Q: The target is a DUF3887 domain-containing protein from Aquimarina, possibly a single domain of it: MKKTTYLIVLLFSMQFVLAQSDSDYQNAIAIVSDGYNSNNAQKIFDAFSADLQSSFTLDKVKTFISKNQSTKGTMGESSFLLDDNGSKRYLTEFENASSILIIKLTADNKINQLALEEY

The starting minibinder is: NVVFYNENGPVAVFDSSDPELMRLIRELYRLKREGASKDEQREAAVRFLQHIFRKYGDDPEVIENAYALLRDLQ

Where do they meet?

A: Mostly on the target's strands. Binder helix 2 covers the target's hydrophobic L81, L82 and L91 and reaches its acidic E77 and E93, while helix 3 lies against target I100, E117 and Y119. All structures and binding outcomes here are computer predictions, not measurements.

Q: Take that binder as the template. Its V46 touches target L81 and L91, Q50 hydrogen-bonds to the target's F80 backbone, and F53 covers target L81 and L82. What does V46H+Q50V+F53D do to complex formation?

A: It is predicted to be strongly disfavoured, with no reliable pose. Putting polar groups against leucines while removing a hydrogen bond is a plausible cause.

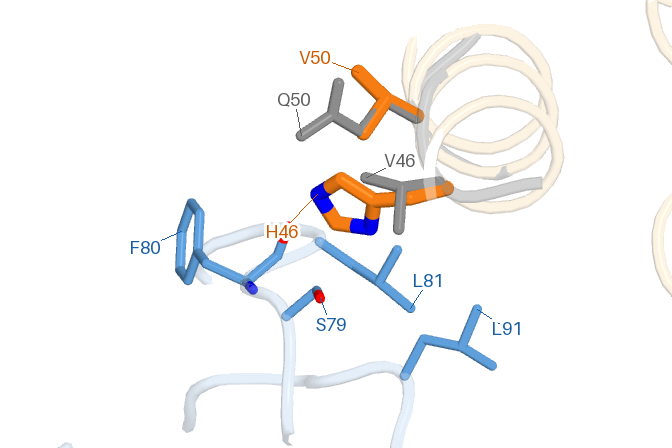
V46H and Q50V overlaid on the template's pose, with old side chains gray, new ones orange, and target S79, F80, L81 and L91 blue. These views use one predicted model apiece and draw its polar contacts as dashes; the text follows the consensus of the predictions, so the two can differ.

Q: Binder L49 rests on target L81 and L91, and R71 on target Y119. Changing both along with Q50 and F53 gives L49Y+Q50S+F53R+R71V: keep or toss?

A: Toss; predicted binding worsens greatly. The mutant has no dependable placement, perhaps because its cover over the leucines is disrupted.

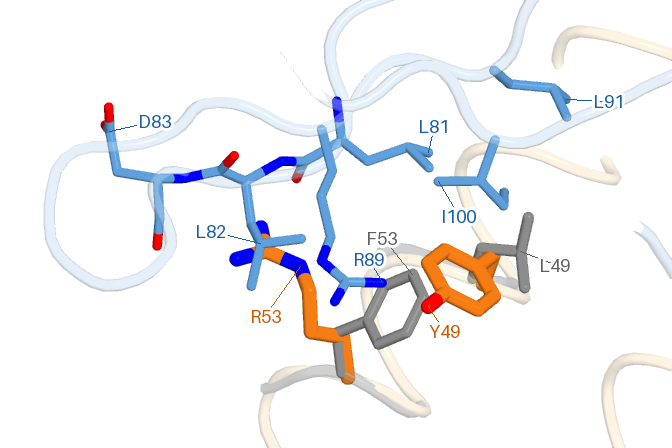
L49Y and F53R on the template's pose, near target L81, L82, R89 and L91.

Q: Binder R42 forms a salt bridge with target E77, while loop residue P10 has no steady contact. Does P10V+R42L+Q50R+F53Y make a weaker binder?

A: Yes, far weaker in the prediction, and its pose is uncertain. Leucine cannot keep the salt bridge, though the other edits may share the blame.

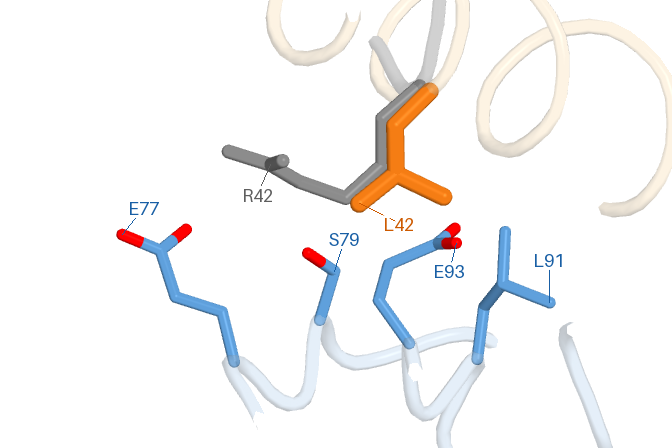
R42L on the template's pose, beside target E77, S79, L91 and E93.

Q: Q50 touches target L81 as well as the F80 backbone. How does Q50W alone affect complex formation?

A: The complex is predicted to be heavily disfavoured, and no convincing pose emerges. Tryptophan probably cannot reproduce glutamine's backbone hydrogen bond in that space. Losing Q50 could also contribute to the earlier results.

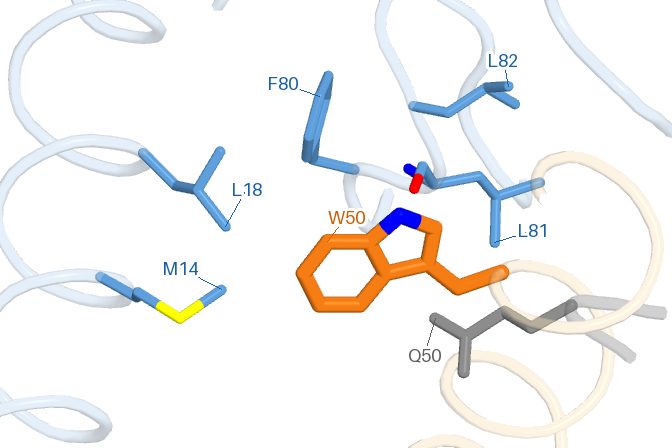
Q50W with target F80, L81 and L82.

Q: Binder L70, like R71, leans on target Y119. Keep or toss R42V+Q50M+L70M+R71V?

A: Toss; modelled binding is much worse, with no trustworthy pose. The likely costs include R42's salt bridge and Q50's hydrogen bond, since methionine resembles glutamine in size but lacks its amide.

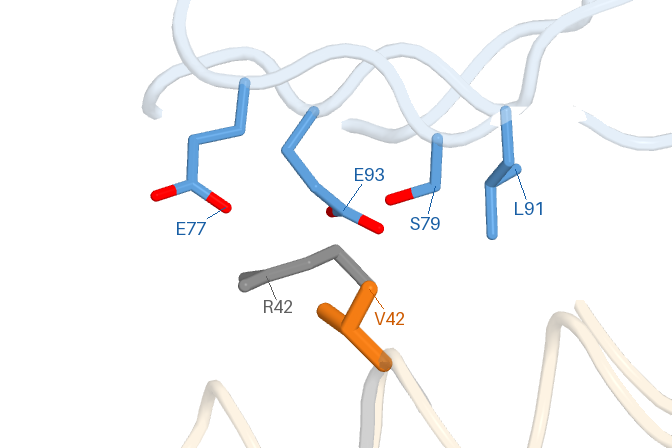
R42V on the template's pose, near target E77, S79, L91 and E93.

Q: A45, on binder helix 2, only grazes target L91. Does A45R weaken binding?

A: No, it is predicted to strengthen it, and this mutant becomes the template. R45 forms a salt bridge with target E93, so its length and positive charge apparently put an underused position to work.

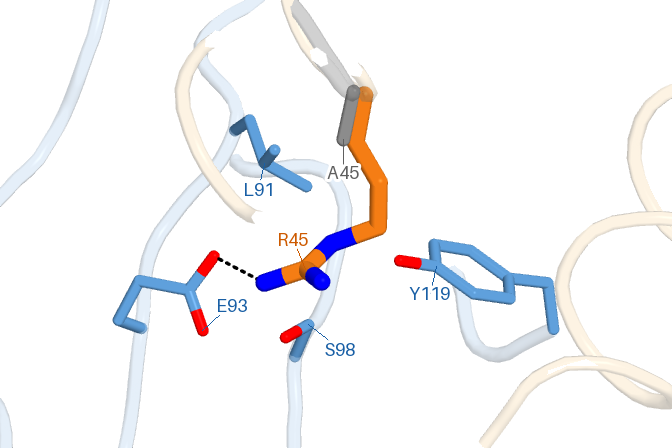
A45R with target L91, E93, S98 and Y119.

Q: Q41, on the same helix, has no lasting target contact. What is the forecast for Q41R?

A: Complex formation is predicted to be about the same, so the template stays. R41 finds no steady partner either, suggesting that added charge needs the right placement.

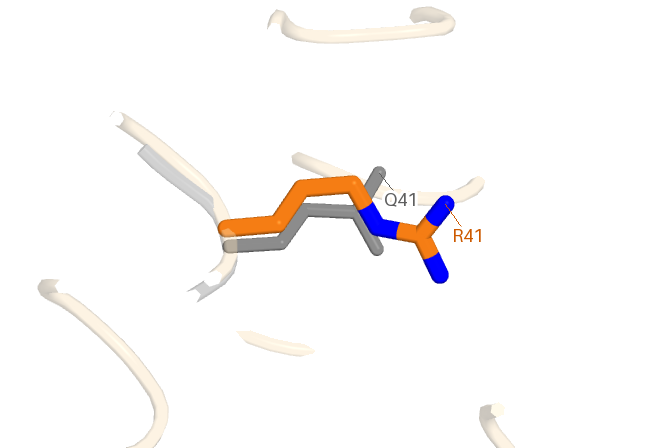
Q41R, with no target residue near enough to draw.

Q: V46 now touches target S79 and L91, F53 covers target L81 and L82, and R54 has no steady partner. Y67 hydrogen-bonds to target E117 and lies against Y119. Keep or toss V46I+F53I+R54M+Y67L?

A: Toss; computed binding falls sharply, and the pose is unresolved. Smaller aliphatic side chains may not replace the broad aromatic surfaces at 53 and 67, and leucine lacks tyrosine's hydroxyl.

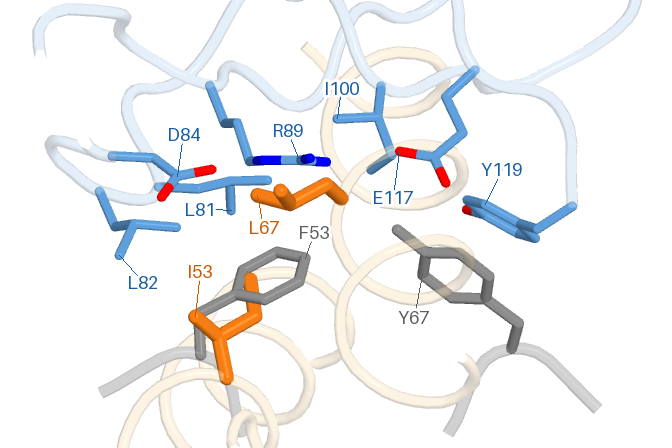
Y67L and F53I on the template's pose, with target L81, L82, E117 and Y119.

Q: Neither R26 on helix 1 nor K38 on helix 2 steadily touches the target. With F53 on the leucines changed too, is R26F+K38R+F53Y weaker?

A: Stronger, in fact, by prediction, and it becomes the template. R38 hydrogen-bonds to the backbone of target F94 and E95. Y53 keeps the leucine contacts and adds target R89, while F26 makes no steady contact. Either new interaction could explain the gain. F53Y also appears in an earlier losing mutant, so an edit's companions matter.

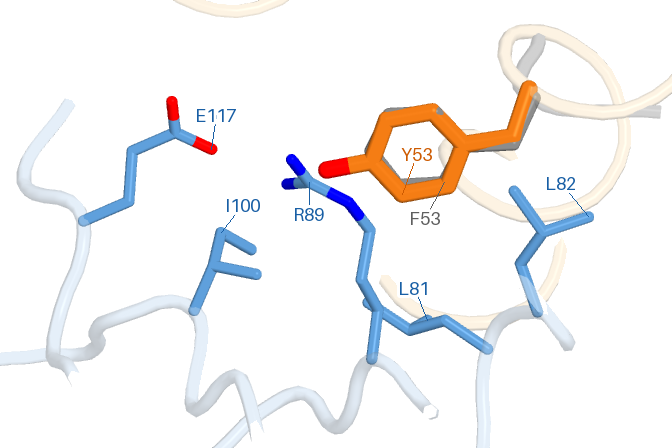
F53Y with target L81, L82 and R89.

Q: R42 and R45 pair with target E77 and E93, L49 touches target L81, and L70 touches target Y119. How does the complex fare with R42W+R45I+L49Y+L70E?

A: Its formation is predicted to be strongly disfavoured, without a credible pose. Hydrophobic replacements cannot form those salt bridges, and glutamate at 70 probably suits this acidic face poorly.

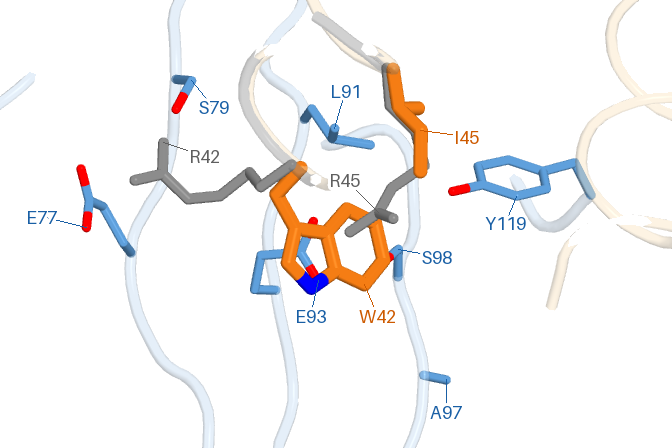
R42W and R45I on the template's pose, near target E77, S79, L91 and E93.

Q: Binder F14, in strand 2, and F26 lack steady contacts, whereas R38 holds the target backbone and R45 pairs with target E93. Keep or toss F14L+F26R+R38K+R45A?

A: Toss; expected binding is far poorer. K38 bonds to the backbone of target E95 but not F94, and A45 merely brushes target L91, although R42 gains packing against target E77. L14 and R26 have no steady partners. Losing R45's salt bridge probably matters, given the gain from A45R alone.

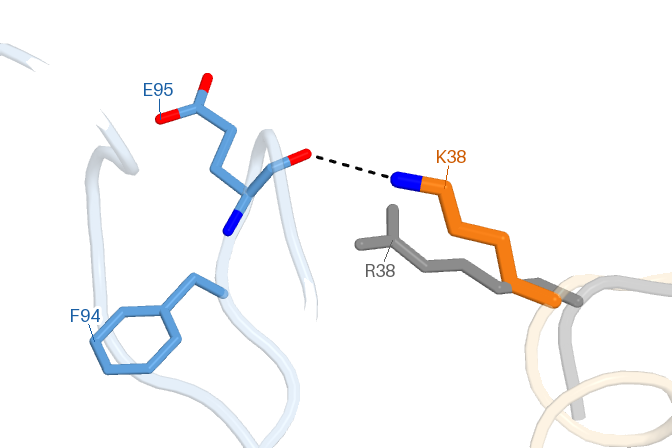
R38K with target F94 and E95.

Q: Binder Y67 lies against target E117 and Y119, and R71 against that same tyrosine. With R38 and R45 changed again, is R38K+R45H+Y67S+R71Y a weaker binder?

A: Yes, much weaker as modelled, with no settled pose. Histidine is shorter than arginine and mostly neutral, and serine has no ring, so both helices may lose their grip.

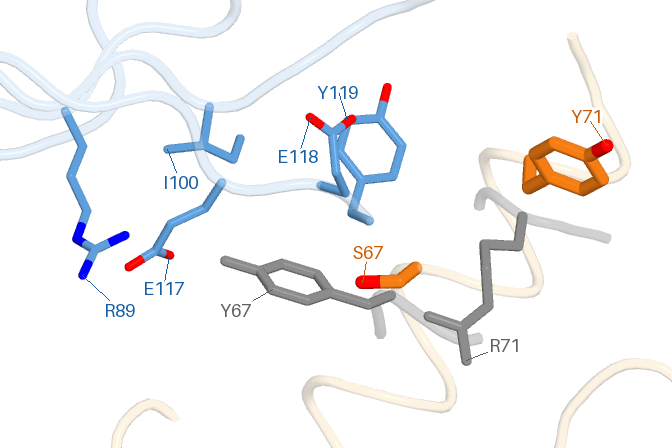
Y67S and R71Y with target I100, E117, E118 and Y119.

Q: V46 sits against target L81 and L91 in this template, and L21 on helix 1 has no regular contact. What does L21I+F26R+R38K+V46K do to complex formation?

A: It is predicted to be far less favourable. K38 loses the backbone bonds, K46 touches only target L81, and I21 and R26 make no steady contact. A charge beside leucine is probably costly, but that edit is not isolated.

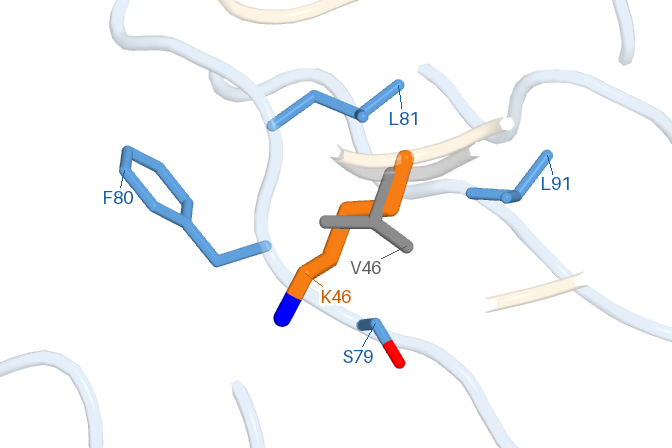
V46K with target S79, F80, L81 and L91.

Q: R54, on helix 2, has no lasting partner on the target. Keep or toss R54A?

A: Toss; predicted binding worsens. A54 has no partner either, and distant R38 loses its bond to the target's E95 backbone. Local contacts do not explain the result, though reduced positive charge might contribute.

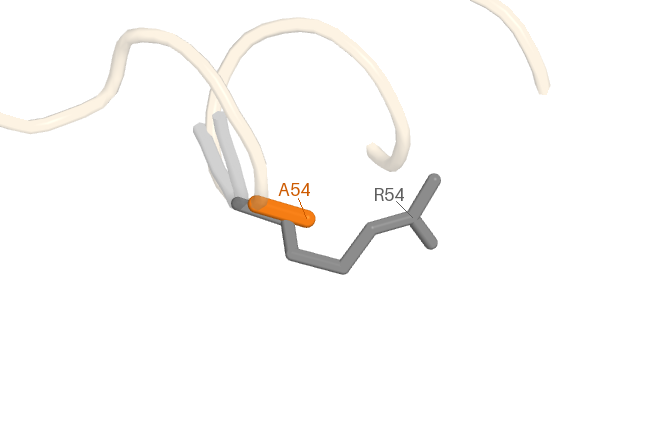
R54A, with no target residue close enough to show.

Q: V2 in strand 1, I25 on helix 1, Q41 on helix 2 and E64 on helix 3 all lack steady target contacts. Does V2Q+I25V+Q41R+E64A weaken the binder?

A: No, predicted binding is stronger, and this mutant becomes the template. None of the new residues consistently touches the target, but binder Q74 now rests on target Y119. That contact or the more positive net charge may help; no single edit can take the credit.

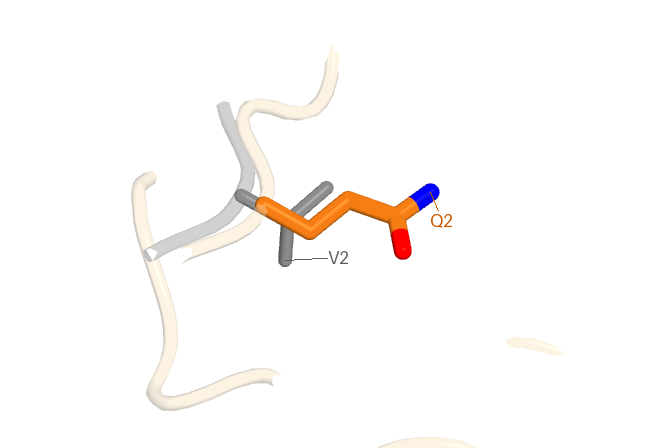
V2Q, with no target residue within drawing range.

Q: L70 still leans on target Y119. How does L70Y affect complex formation?

A: It is predicted to be strongly disfavoured. Y70 touches target L91 and S98 instead. Y53 loses target L81, Q74 loses target Y119, and binder D39 comes near the like-charged target E77. The larger ring probably shifts the whole binder.

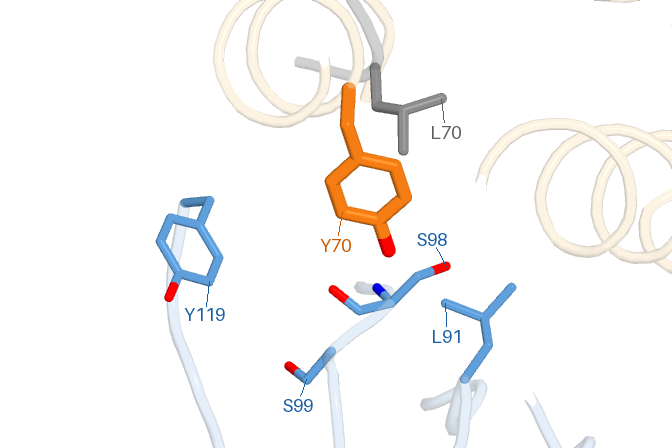
L70Y with target L91, S98, S99 and Y119.

Q: Which design is best overall?

A: The current template, carrying V2Q+I25V+R26F+K38R+Q41R+A45R+F53Y+E64A. It is predicted to bind far better than the starting design, with a confidently modelled interface. Its sequence is: NQVFYNENGPVAVFDSSDPELMRLVFELYRLKREGASRDERREARVRFLQHIYRKYGDDPEVIANAYALLRDLQ

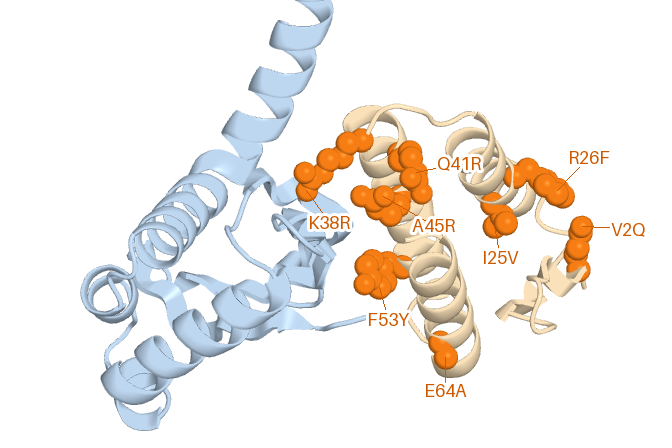
The final complex, with the target pale blue, the binder pale orange, and side chains that differ from the start as orange spheres.

Q: What does this target want from a binder?

A: The predictions favour arginines facing its acidic patch. In the final design, R42 pairs with target E77, R38 and R45 pair with target E93, and R38 also bonds to the target's F94 backbone. Over the target's leucines they favour compact hydrophobic residues at 46 and 49, an aromatic at 53, and glutamine at 50 to bond with the target's F80 backbone. Binder Y67, L70, R71 and Q74 gather around target Y119.

They disfavour tryptophan at 50, tyrosine at 70 and alanine at 54. Less certainly, because those edits come in groups, they also argue against hydrophobic replacements for the salt-bridging arginines and against charges over the leucines.